Mutational analysis of an antibody Fv modelled against an ArnR1-like winged helix-turn-helix domain

The starting design was an antibody Fv that sat, mainly through its light chain, against a helix and the adjoining strand and loop of its target, an ArnR1-like winged helix-turn-helix domain-containing protein from a Candidatus Verstraetearchaeota archaeon. All structures and binding effects described here were computed, and none was measured.

Target sequence: MAEESEDVKKAIEYLNEYWSVGILRFFSDLKMMGVSDPKAVLRALVEKGYVELTSSGVVNATDKLPKVKKAKTLADLLGF

Starting design: VH: QVQLKESGPGLVAPSQSLSITCTVSGFSLTDYAVNWVRQPPGKGLEWLGMIWSDGSTGYNSALKSRLSISKDNSKSQVFLKMNSLHTDDTARYYCAREQYYAMDYWGQGTTLTVSS VL: DIQMTQSPASLSASVGETVTITCRASGNGSYFLAWYQQKQGKSPQLLVYYALLLRDGVPSRFSGSGSGTQYSLKINSLQPEDFGSYYCQHSEGSTRTFGGGTKLEIK

In silico complex, binder last:
């Protein structure tokens, strides 16, 4: 697995919550999350096979998208 | 390494048929579609047709009565056949792999001259 | 089949200038649009796919844009190696269509 930038990780987290999103909304939301170059992020996701784009401009997550959620830390599990 | 290479007859008489073979390496024809594109001397690119991984085909509607595309997956070869050649069919013929609805790797092309 | 009207057919510009090449689809547009560069005597090379995304290794001075039926390739700060011909290519269903091409000449 290739190492992924912080901006790509933000997009993966987003897509774990929203499986399907229009490309313009995706770019706008990524910018609001602090991503400076949403096109470069989309390219990385496409080339890793994590998303597909439809002809009408819908970004769809694939089953190759890494499952990333805020996992409980060991401290959380132990009752900190 | 992805590579495509076209091989054809070079010179053909009018009214005859053309057969060109595209030999591919570095990818499987069961995973990718392949396009055929031609370019007459000094002119632009003209899409001829394509064959998908499942063997289905699509053709340029203006040429489809004269075209046939097929493949042999085990030999990594794609075939273009064109009937009833005219001098206007003189061109460089390319095969190209498709990914993301774009032609990401191209062969060097082979020249066909149709002349009496 | 969808027809692609590419403009201009030819263009002269100086090194350092910015140029824009456009393609217009005769029917409904699609994000399944690509841009190619072809240098004299060479095979075409893919620059942009999905209308917007630069192929790996393509200089960032190239950019694709557009929506609906109109799409553009922009080249910022032209370099001597950018001269050649440029083509758009649209995909719809089982059909692919090239634009007529733009010959870019560097002054």
């Amino acid at each position: 697995m290739a190492e992924e930038s912080e901006d790509v990780k933000k997009a993966i987290e987003y897509l774990n919550e929203y499986w399907s999103v229009g490309i313009l909304r995706f770019f706008s939301d990524l910018k609001m999350m602090g991503v400076s170059d949403p096109k470069a992020v989309l390219r990385a996701l496409v080339e890793k096979g994590y998303v597909e784009l439809t002809s009408s401009g819908v970004v769809n997550a694939t089953d190759k998208l890494p499952k990333v959620k805020k996992a409980k830390t060991l401290a959380d599990l132990l009752g900190f | 390494q992805v590579q495509l290479k076209e091989s054809g007859p070079g010179l053909v008489a009018p009214s005859q048929s053309l057969s060109i073979t595209c030999t591919v390496s570095g990818f499987s024809l069961t995973d990718y579609a392949v396009n055929w594109v031609r370019q007459p001397p000094g002119k632009g690119l003209e899409w001829l047709g394509m064959i998908w991984s499942d063997g289905s085909t699509g053709y340029n509607s203006a040429l489809k009565s004269r075209l046939s595309i097929s493949k042999d997956n085990s030999k990594s070869q794609v075939f273009l056949k064109m009937n009833s050649l005219h001098t206007d069919d003189t061109a460089r013929y390319y095969c190209a792999r498709e990914q993301y609805y774009a032609m990401d790797y191209w062969g060097q092309g082979t020249t066909l001259t149709v002349s009496s | 089949d969808i027809q692609m009207t590419q403009s201009p057919a030819s263009l002269s510009a100086s090194v350092g200038e910015t140029v824009t090449i456009t393609c217009r689809a005769s029917g409904n547009g699609s994000y399944f649009l690509a841009w190619y560069q072809q240098k004299q005597g060479k095979s075409p090379q893919l620059l942009v796919y999905y209308a917007l995304l630069l192929r790996d290794g393509v200089p960032s001075r190239f950019s694709g844009s557009g929506s609906g039926t109109q799409y553009s390739l922009k080249i910022n700060s032209l370099q001597p190696e950018d001269f050649g011909s440029y083509y758009c290519q649209h995909s719809e269903g089982s059909t692919r269509t090239f634009g007529g091409g733009t010959k870019l000449e560097i002054k």

Binder residues are marked HC (heavy chain) or LC (light chain) and numbered sequentially along each chain; unmarked residues belong to the target. In CDR-L1, LC Tyr31 and LC Phe32 lay against the strand and loop from Leu53 to Gly57. In CDR-L2, LC Tyr50 covered Val46 and Leu53, LC Leu52 touched Phe27 and Lys39, and LC Leu53 rested on Leu42 and Arg43. Arg43 also formed a hydrogen bond with the LC Leu54 backbone and a salt bridge with LC Asp56. In the framework, LC Tyr49 hydrogen-bonded to Glu47, and the LC Gly64 backbone to Lys39. HC Tyr100, in CDR-H3, met Val46. Each mutant was made from, and compared with, the working design, meaning the best so far.

The first mutation, LC phenylalanine 32 to histidine, gave an interface predicted to bind better. Phenylalanine had packed against Thr54 and Ser55. Histidine kept that packing and added hydrogen bonds to the backbone of Leu53 and Ser55, probably because its ring nitrogens could satisfy exposed peptide groups that a hydrocarbon ring could only cover. This mutant became the working design.

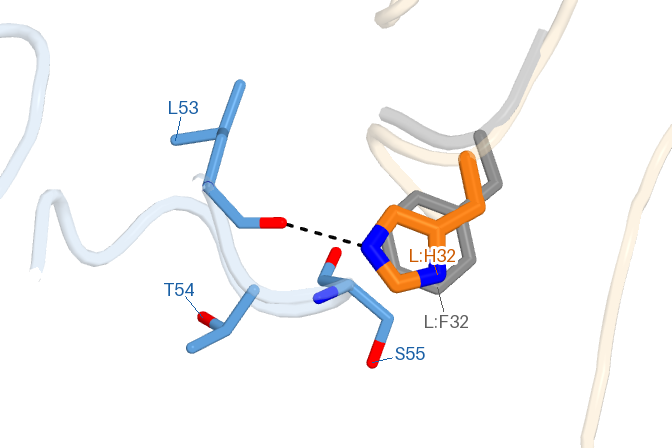
LC phenylalanine 32 (old side chain, gray) to histidine (new side chain, orange), with target Leu53, Thr54 and Ser55 in blue. In every panel, a dashed line is a polar contact in that particular model; the discussion ignores those that don't recur across predictions.

With LC tyrosine 31 to phenylalanine and LC leucine 54 to tyrosine in place, the binder was expected to bind less well. LC Phe31 kept the backbone hydrogen bond to Ser55 and the packing on Ile23, Leu53, Ser56 and Gly57, but no longer packed on Ser55. LC Tyr54 retained the backbone bond to Arg43, and LC Leu52 gained contact with Ile23. This mutant alone could not assign the loss to either mutation.

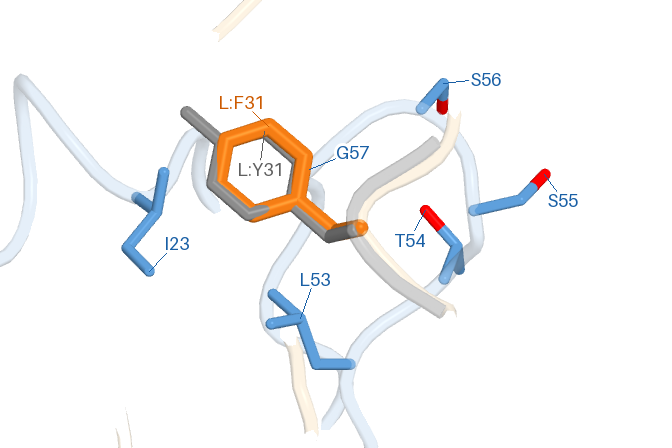
LC tyrosine 31 to phenylalanine, beside target Ile23 and Leu53 to Gly57.

Predicted affinity after LC tyrosine 31 to leucine and LC leucine 54 to valine was reduced. LC Leu31 still bonded to the Ser55 backbone, but packed only on Ile23 and Gly57. LC Val54 scarcely reached Arg43, and HC Tyr100 lost its hydrogen bond to Val46. Both smaller, branched side chains may have contributed, and the working design was kept.

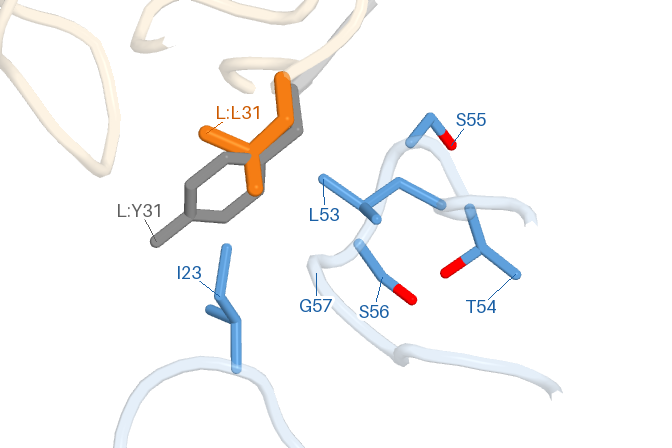
LC tyrosine 31 to leucine, with target Ile23 and Leu53 to Gly57.

For LC leucine 54 to tyrosine alone, the modelled interface bound worse. The backbone hydrogen bond to Arg43 persisted and LC Leu52 again picked up Ile23, so the contacts did not explain the decline. This mutation could have accounted for the earlier loss when it was paired with LC Phe31, leaving the effect of that phenylalanine unresolved.

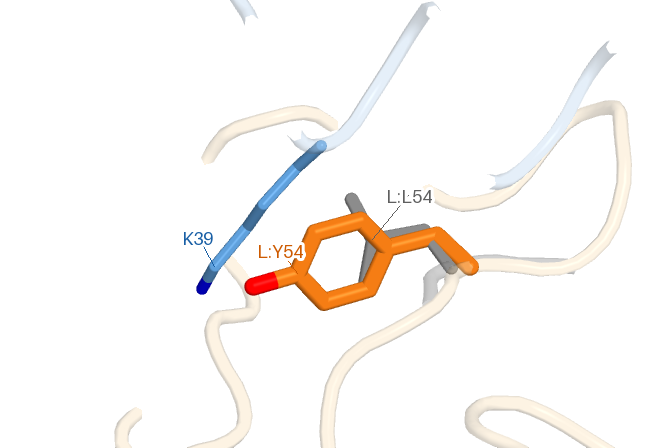
LC leucine 54 to tyrosine, shown with target Lys39.

Carrying LC tyrosine 49 to isoleucine and LC leucine 54 to proline, the binder was predicted to bind far worse. Isoleucine could not replace the hydrogen bond to Glu47 and only grazed Val46, while proline, which constrains the backbone, lost the bond to Arg43. The HC Tyr100 hydrogen bond and the packing of LC Leu52 on Lys39 also disappeared. The hold on the helix seemed to loosen at several points, though the two mutations could not be separated.

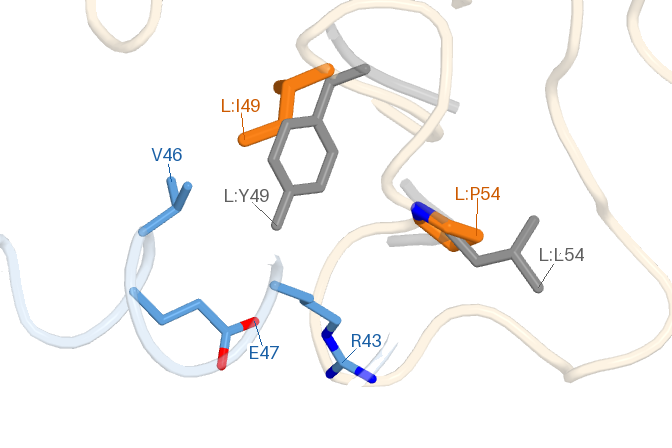
LC tyrosine 49 to isoleucine and LC leucine 54 to proline, with target Arg43, Val46 and Glu47.

Computed affinity fell after LC histidine 32 to leucine. Leucine still packed on Thr54 and Ser55 but could not hydrogen-bond to the Leu53 and Ser55 backbone, and neighbouring LC Tyr31 stopped packing on Ser55. As with the original phenylalanine, a nonpolar side chain appeared to serve this site less well than histidine.

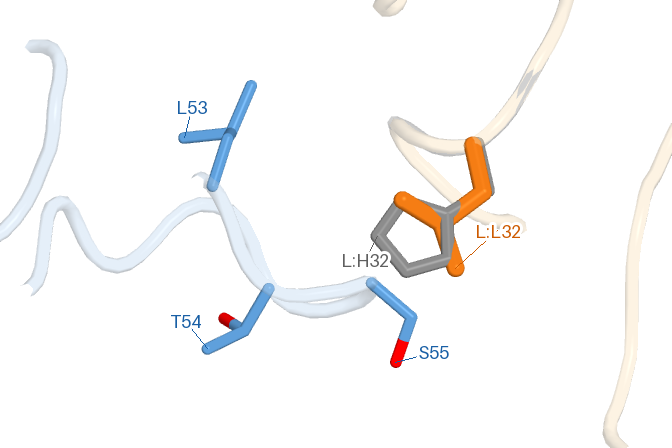
LC histidine 32 to leucine, against target Leu53, Thr54 and Ser55.

The LC leucine 53 to valine mutant had an interface predicted to bind far worse. Valine touched Leu42 and Arg43 just as leucine had, yet HC Tyr100 lost its hydrogen bond to Val46 and LC Tyr31 its packing on Ser55. One possible reading was that the shorter side chain altered how the whole Fv sat on the helix, although the contacts hardly accounted for so large an effect.

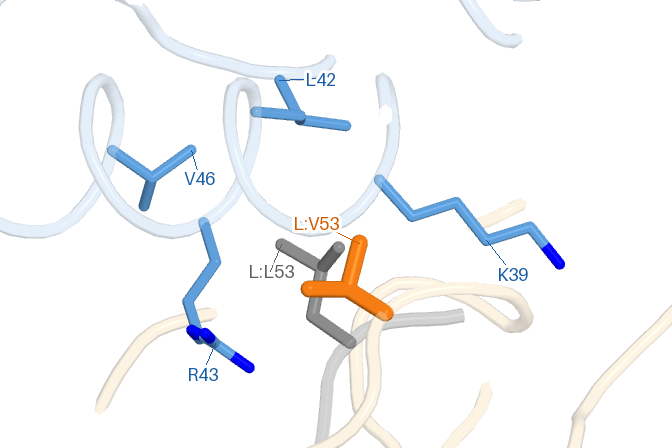
LC leucine 53 to valine, with target Lys39, Leu42, Arg43 and Val46.

With HC tyrosine 100 to proline, the binder was expected to bind much more weakly. Tyrosine had packed on Val46 and hydrogen-bonded to its backbone, whereas the mutant could not be placed reliably on the target. Proline removed the aromatic ring and may also have distorted CDR-H3.

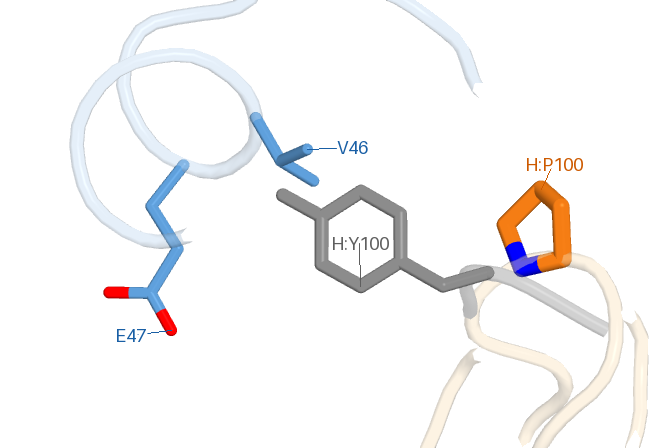
HC tyrosine 100 to proline, laid onto the working design's pose, with target Val46 and Glu47.

Predicted affinity after LC histidine 32 to isoleucine was greatly reduced. The modelled complex was too uncertain for new contacts to be read. Like leucine, isoleucine lacked the ring nitrogens needed to bond to Leu53 and Ser55, and its branching close to the backbone may have been a further burden in CDR-L1.

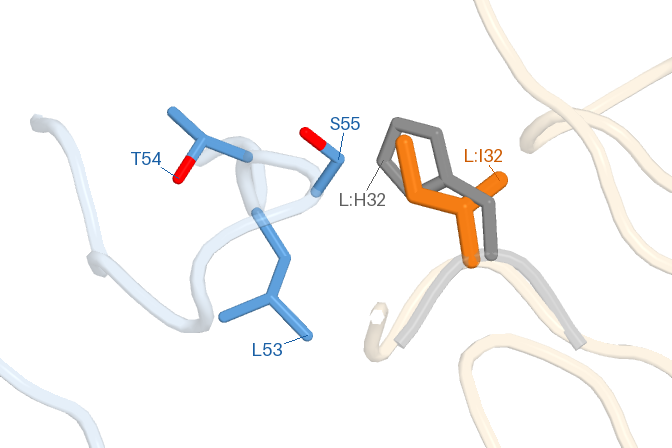
LC histidine 32 to isoleucine, near target Leu53, Thr54 and Ser55.

For HC aspartate 104 to arginine, the interface was computed to bind better. This CDR-H3 aspartate had made no lasting contact with the target, but arginine formed a salt bridge with Glu47. A long, positive side chain presumably suited the acidic end of the helix better than a short, negative one. The mutation joined LC His32 in the working design.

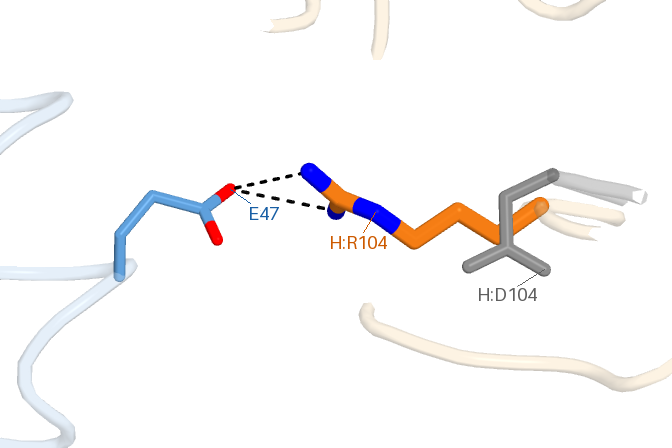
HC aspartate 104 to arginine, with target Glu47.

Once LC tyrosine 50 was changed to aspartate, the binder was predicted to bind far worse. The tyrosine ring had spanned Val46 and Leu53, linking the target's helix and strand, and without it no dependable binding arrangement emerged. A small, charged side chain was probably a poor match for this hydrophobic patch.

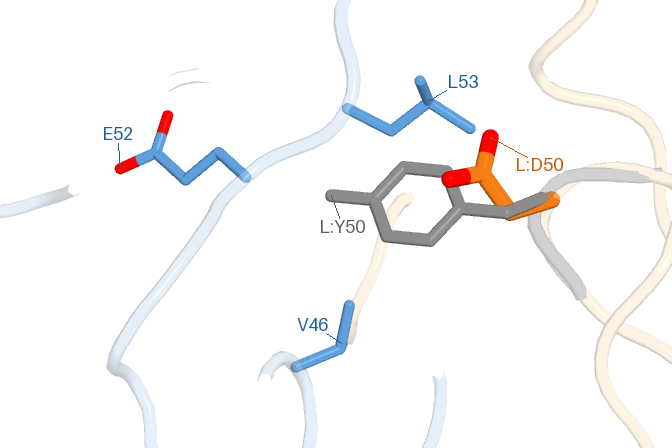
LC tyrosine 50 to aspartate, superimposed on the working design's pose, with target Val46, Glu52 and Leu53.

Expected affinity dropped sharply after LC tyrosine 31 to histidine. The backbone hydrogen bond to Ser55 survived, as did packing on Leu53 and Gly57, but packing on Ile23, Ser55 and Ser56 was lost. A new contact between HC Tyr100 and Glu47 did not compensate. Unlike its neighbour, LC position 31 seemed to need a larger, more hydrophobic ring.

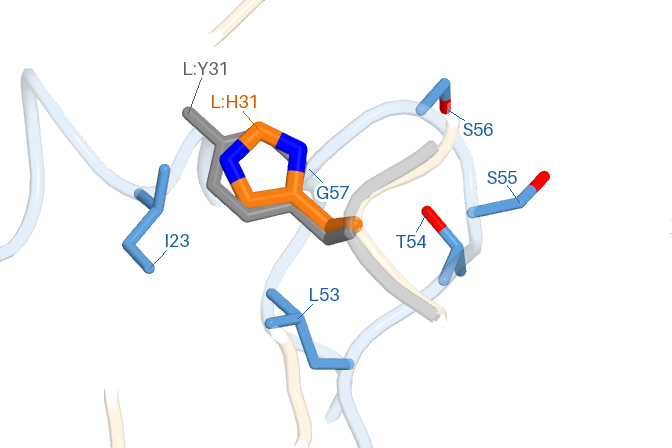
LC tyrosine 31 to histidine, alongside target Ile23 and Leu53 to Gly57.

For the mutant combining HC tyrosine 100 to histidine with LC tyrosine 49 to glutamate, the modelled interface bound far worse. HC His100 still packed on Val46 but made no hydrogen bond to it. LC Glu49 replaced a hydrogen bond to Glu47 with a negative charge close to that carboxylate, making repulsion a plausible cause.

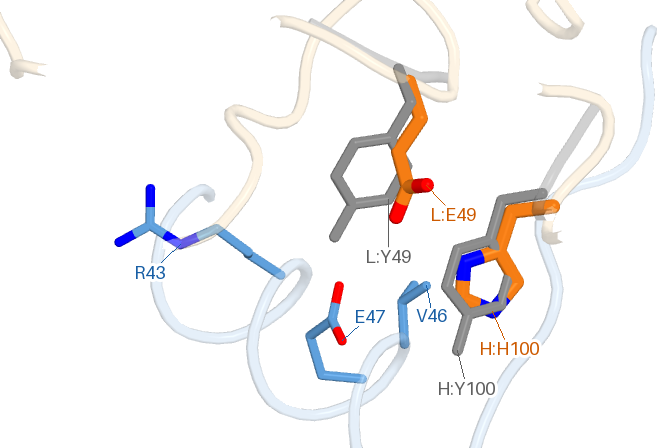
LC tyrosine 49 to glutamate and HC tyrosine 100 to histidine, with target Arg43, Val46 and Glu47.

With only HC tyrosine 100 to histidine in place, the binder was predicted to bind about the same. The ring again lay on Val46 without the hydrogen bond, suggesting that this bond was dispensable. The result also pointed to LC Glu49 as the source of the preceding loss. The working design retained its tyrosine.

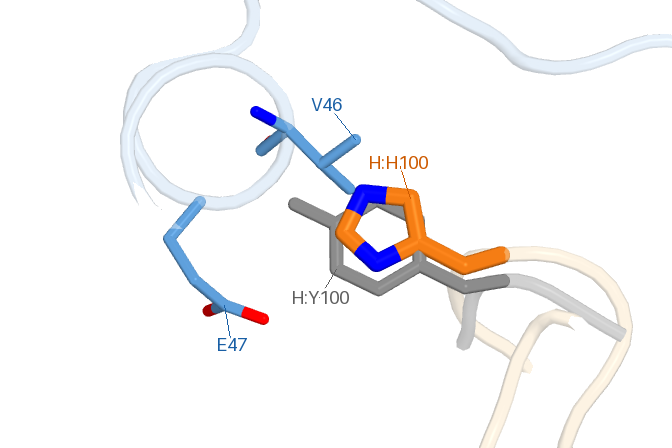
HC tyrosine 100 to histidine, beside target Val46 and Glu47.

Computed affinity after LC tyrosine 49 to serine was much reduced. The mutant had no credible position on the target. Serine kept a hydroxyl but was probably too short to reach Glu47 as tyrosine had, and the ring may also have supported the surrounding loops. All three replacements of this framework residue had thus appeared in mutants with large predicted losses.

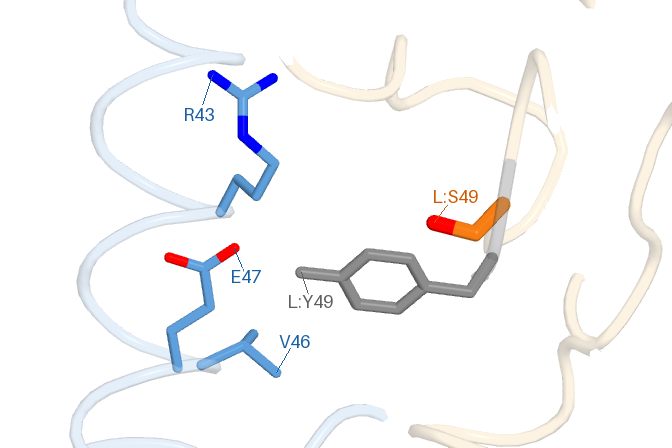
LC tyrosine 49 to serine, with target Arg43, Val46 and Glu47.

For HC tyrosine 100 to phenylalanine, the interface was predicted to bind much as before. Removing the hydroxyl removed the hydrogen bond, but the ring packed on both Val46 and Glu47. Together with histidine and proline, this suggested that the position needed an aromatic ring more than a hydrogen-bond donor. The mutation was not carried forward.

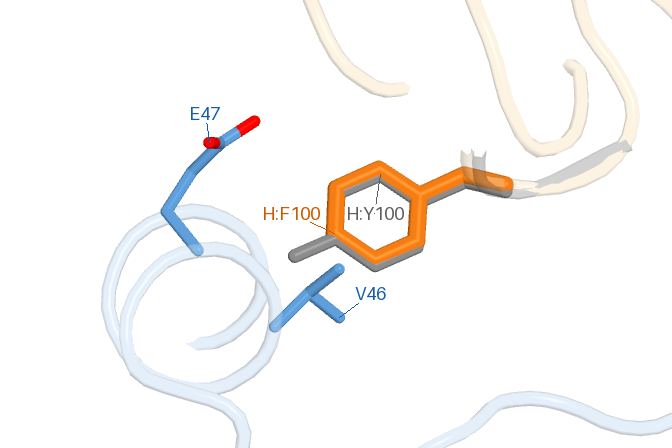
HC tyrosine 100 to phenylalanine, against target Val46 and Glu47.

With HC tyrosine 100 to histidine and LC aspartate 56 to tyrosine together, the binder was expected to bind better. HC His100 packed on Val46 as before. LC Asp56, despite its initial salt bridge, no longer made a consistent target contact in the working design, whereas tyrosine packed against Arg43 and Glu47. Since the histidine alone had been neutral, the gain most likely came from LC Tyr56, which covered these long side chains and removed a negative charge near Glu47. Both mutations were kept.

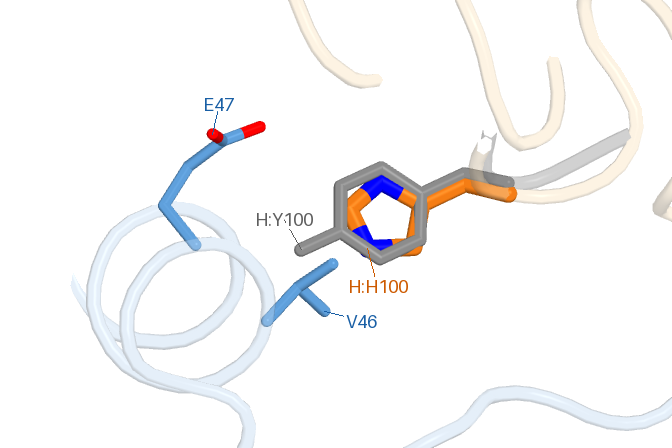
HC tyrosine 100 to histidine, drawn with target Val46 and Glu47.

That mutant was the best design overall. It differed from the start at HC His100, HC Arg104, LC His32 and LC Tyr56, and was predicted to bind far better, through a confidently modelled interface.

Final design: VH: QVQLKESGPGLVAPSQSLSITCTVSGFSLTDYAVNWVRQPPGKGLEWLGMIWSDGSTGYNSALKSRLSISKDNSKSQVFLKMNSLHTDDTARYYCAREQHYAMRYWGQGTTLTVSS VL: DIQMTQSPASLSASVGETVTITCRASGNGSYHLAWYQQKQGKSPQLLVYYALLLRYGVPSRFSGSGSGTQYSLKINSLQPEDFGSYYCQHSEGSTRTFGGGTKLEIK

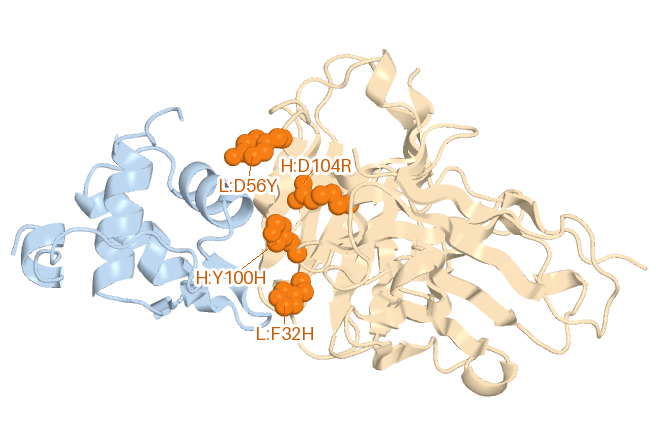
The final complex, with the target in pale blue, the binder in pale orange and the side chains that differ from the start as orange spheres.

Taken together, the predictions favored a binder that gripped both the helix and the adjoining strand and loop. On the strand and loop, they favored a large aromatic side chain at LC position 31, where tyrosine reached from Ile23 to Ser56, and histidine at LC position 32 to hydrogen-bond to the target backbone. LC Tyr50 bridged Val46 and Leu53. Along the helix, they favored leucine at LC positions 53 and 54, an aromatic ring at HC position 100 over Val46, and tyrosine at LC position 56 across Arg43 and Glu47. Glu47 was best met by a hydrogen bond from LC Tyr49 and a positive charge from HC Arg104.

The predictions argued against acidic side chains near Glu47 or on the Val46 and Leu53 patch, aliphatic residues at LC position 32, tyrosine at LC position 54 and proline at HC position 100. They also disfavored shortening LC Leu53 or exchanging LC Tyr31, LC Tyr49 or LC Tyr50 for much smaller or more polar residues.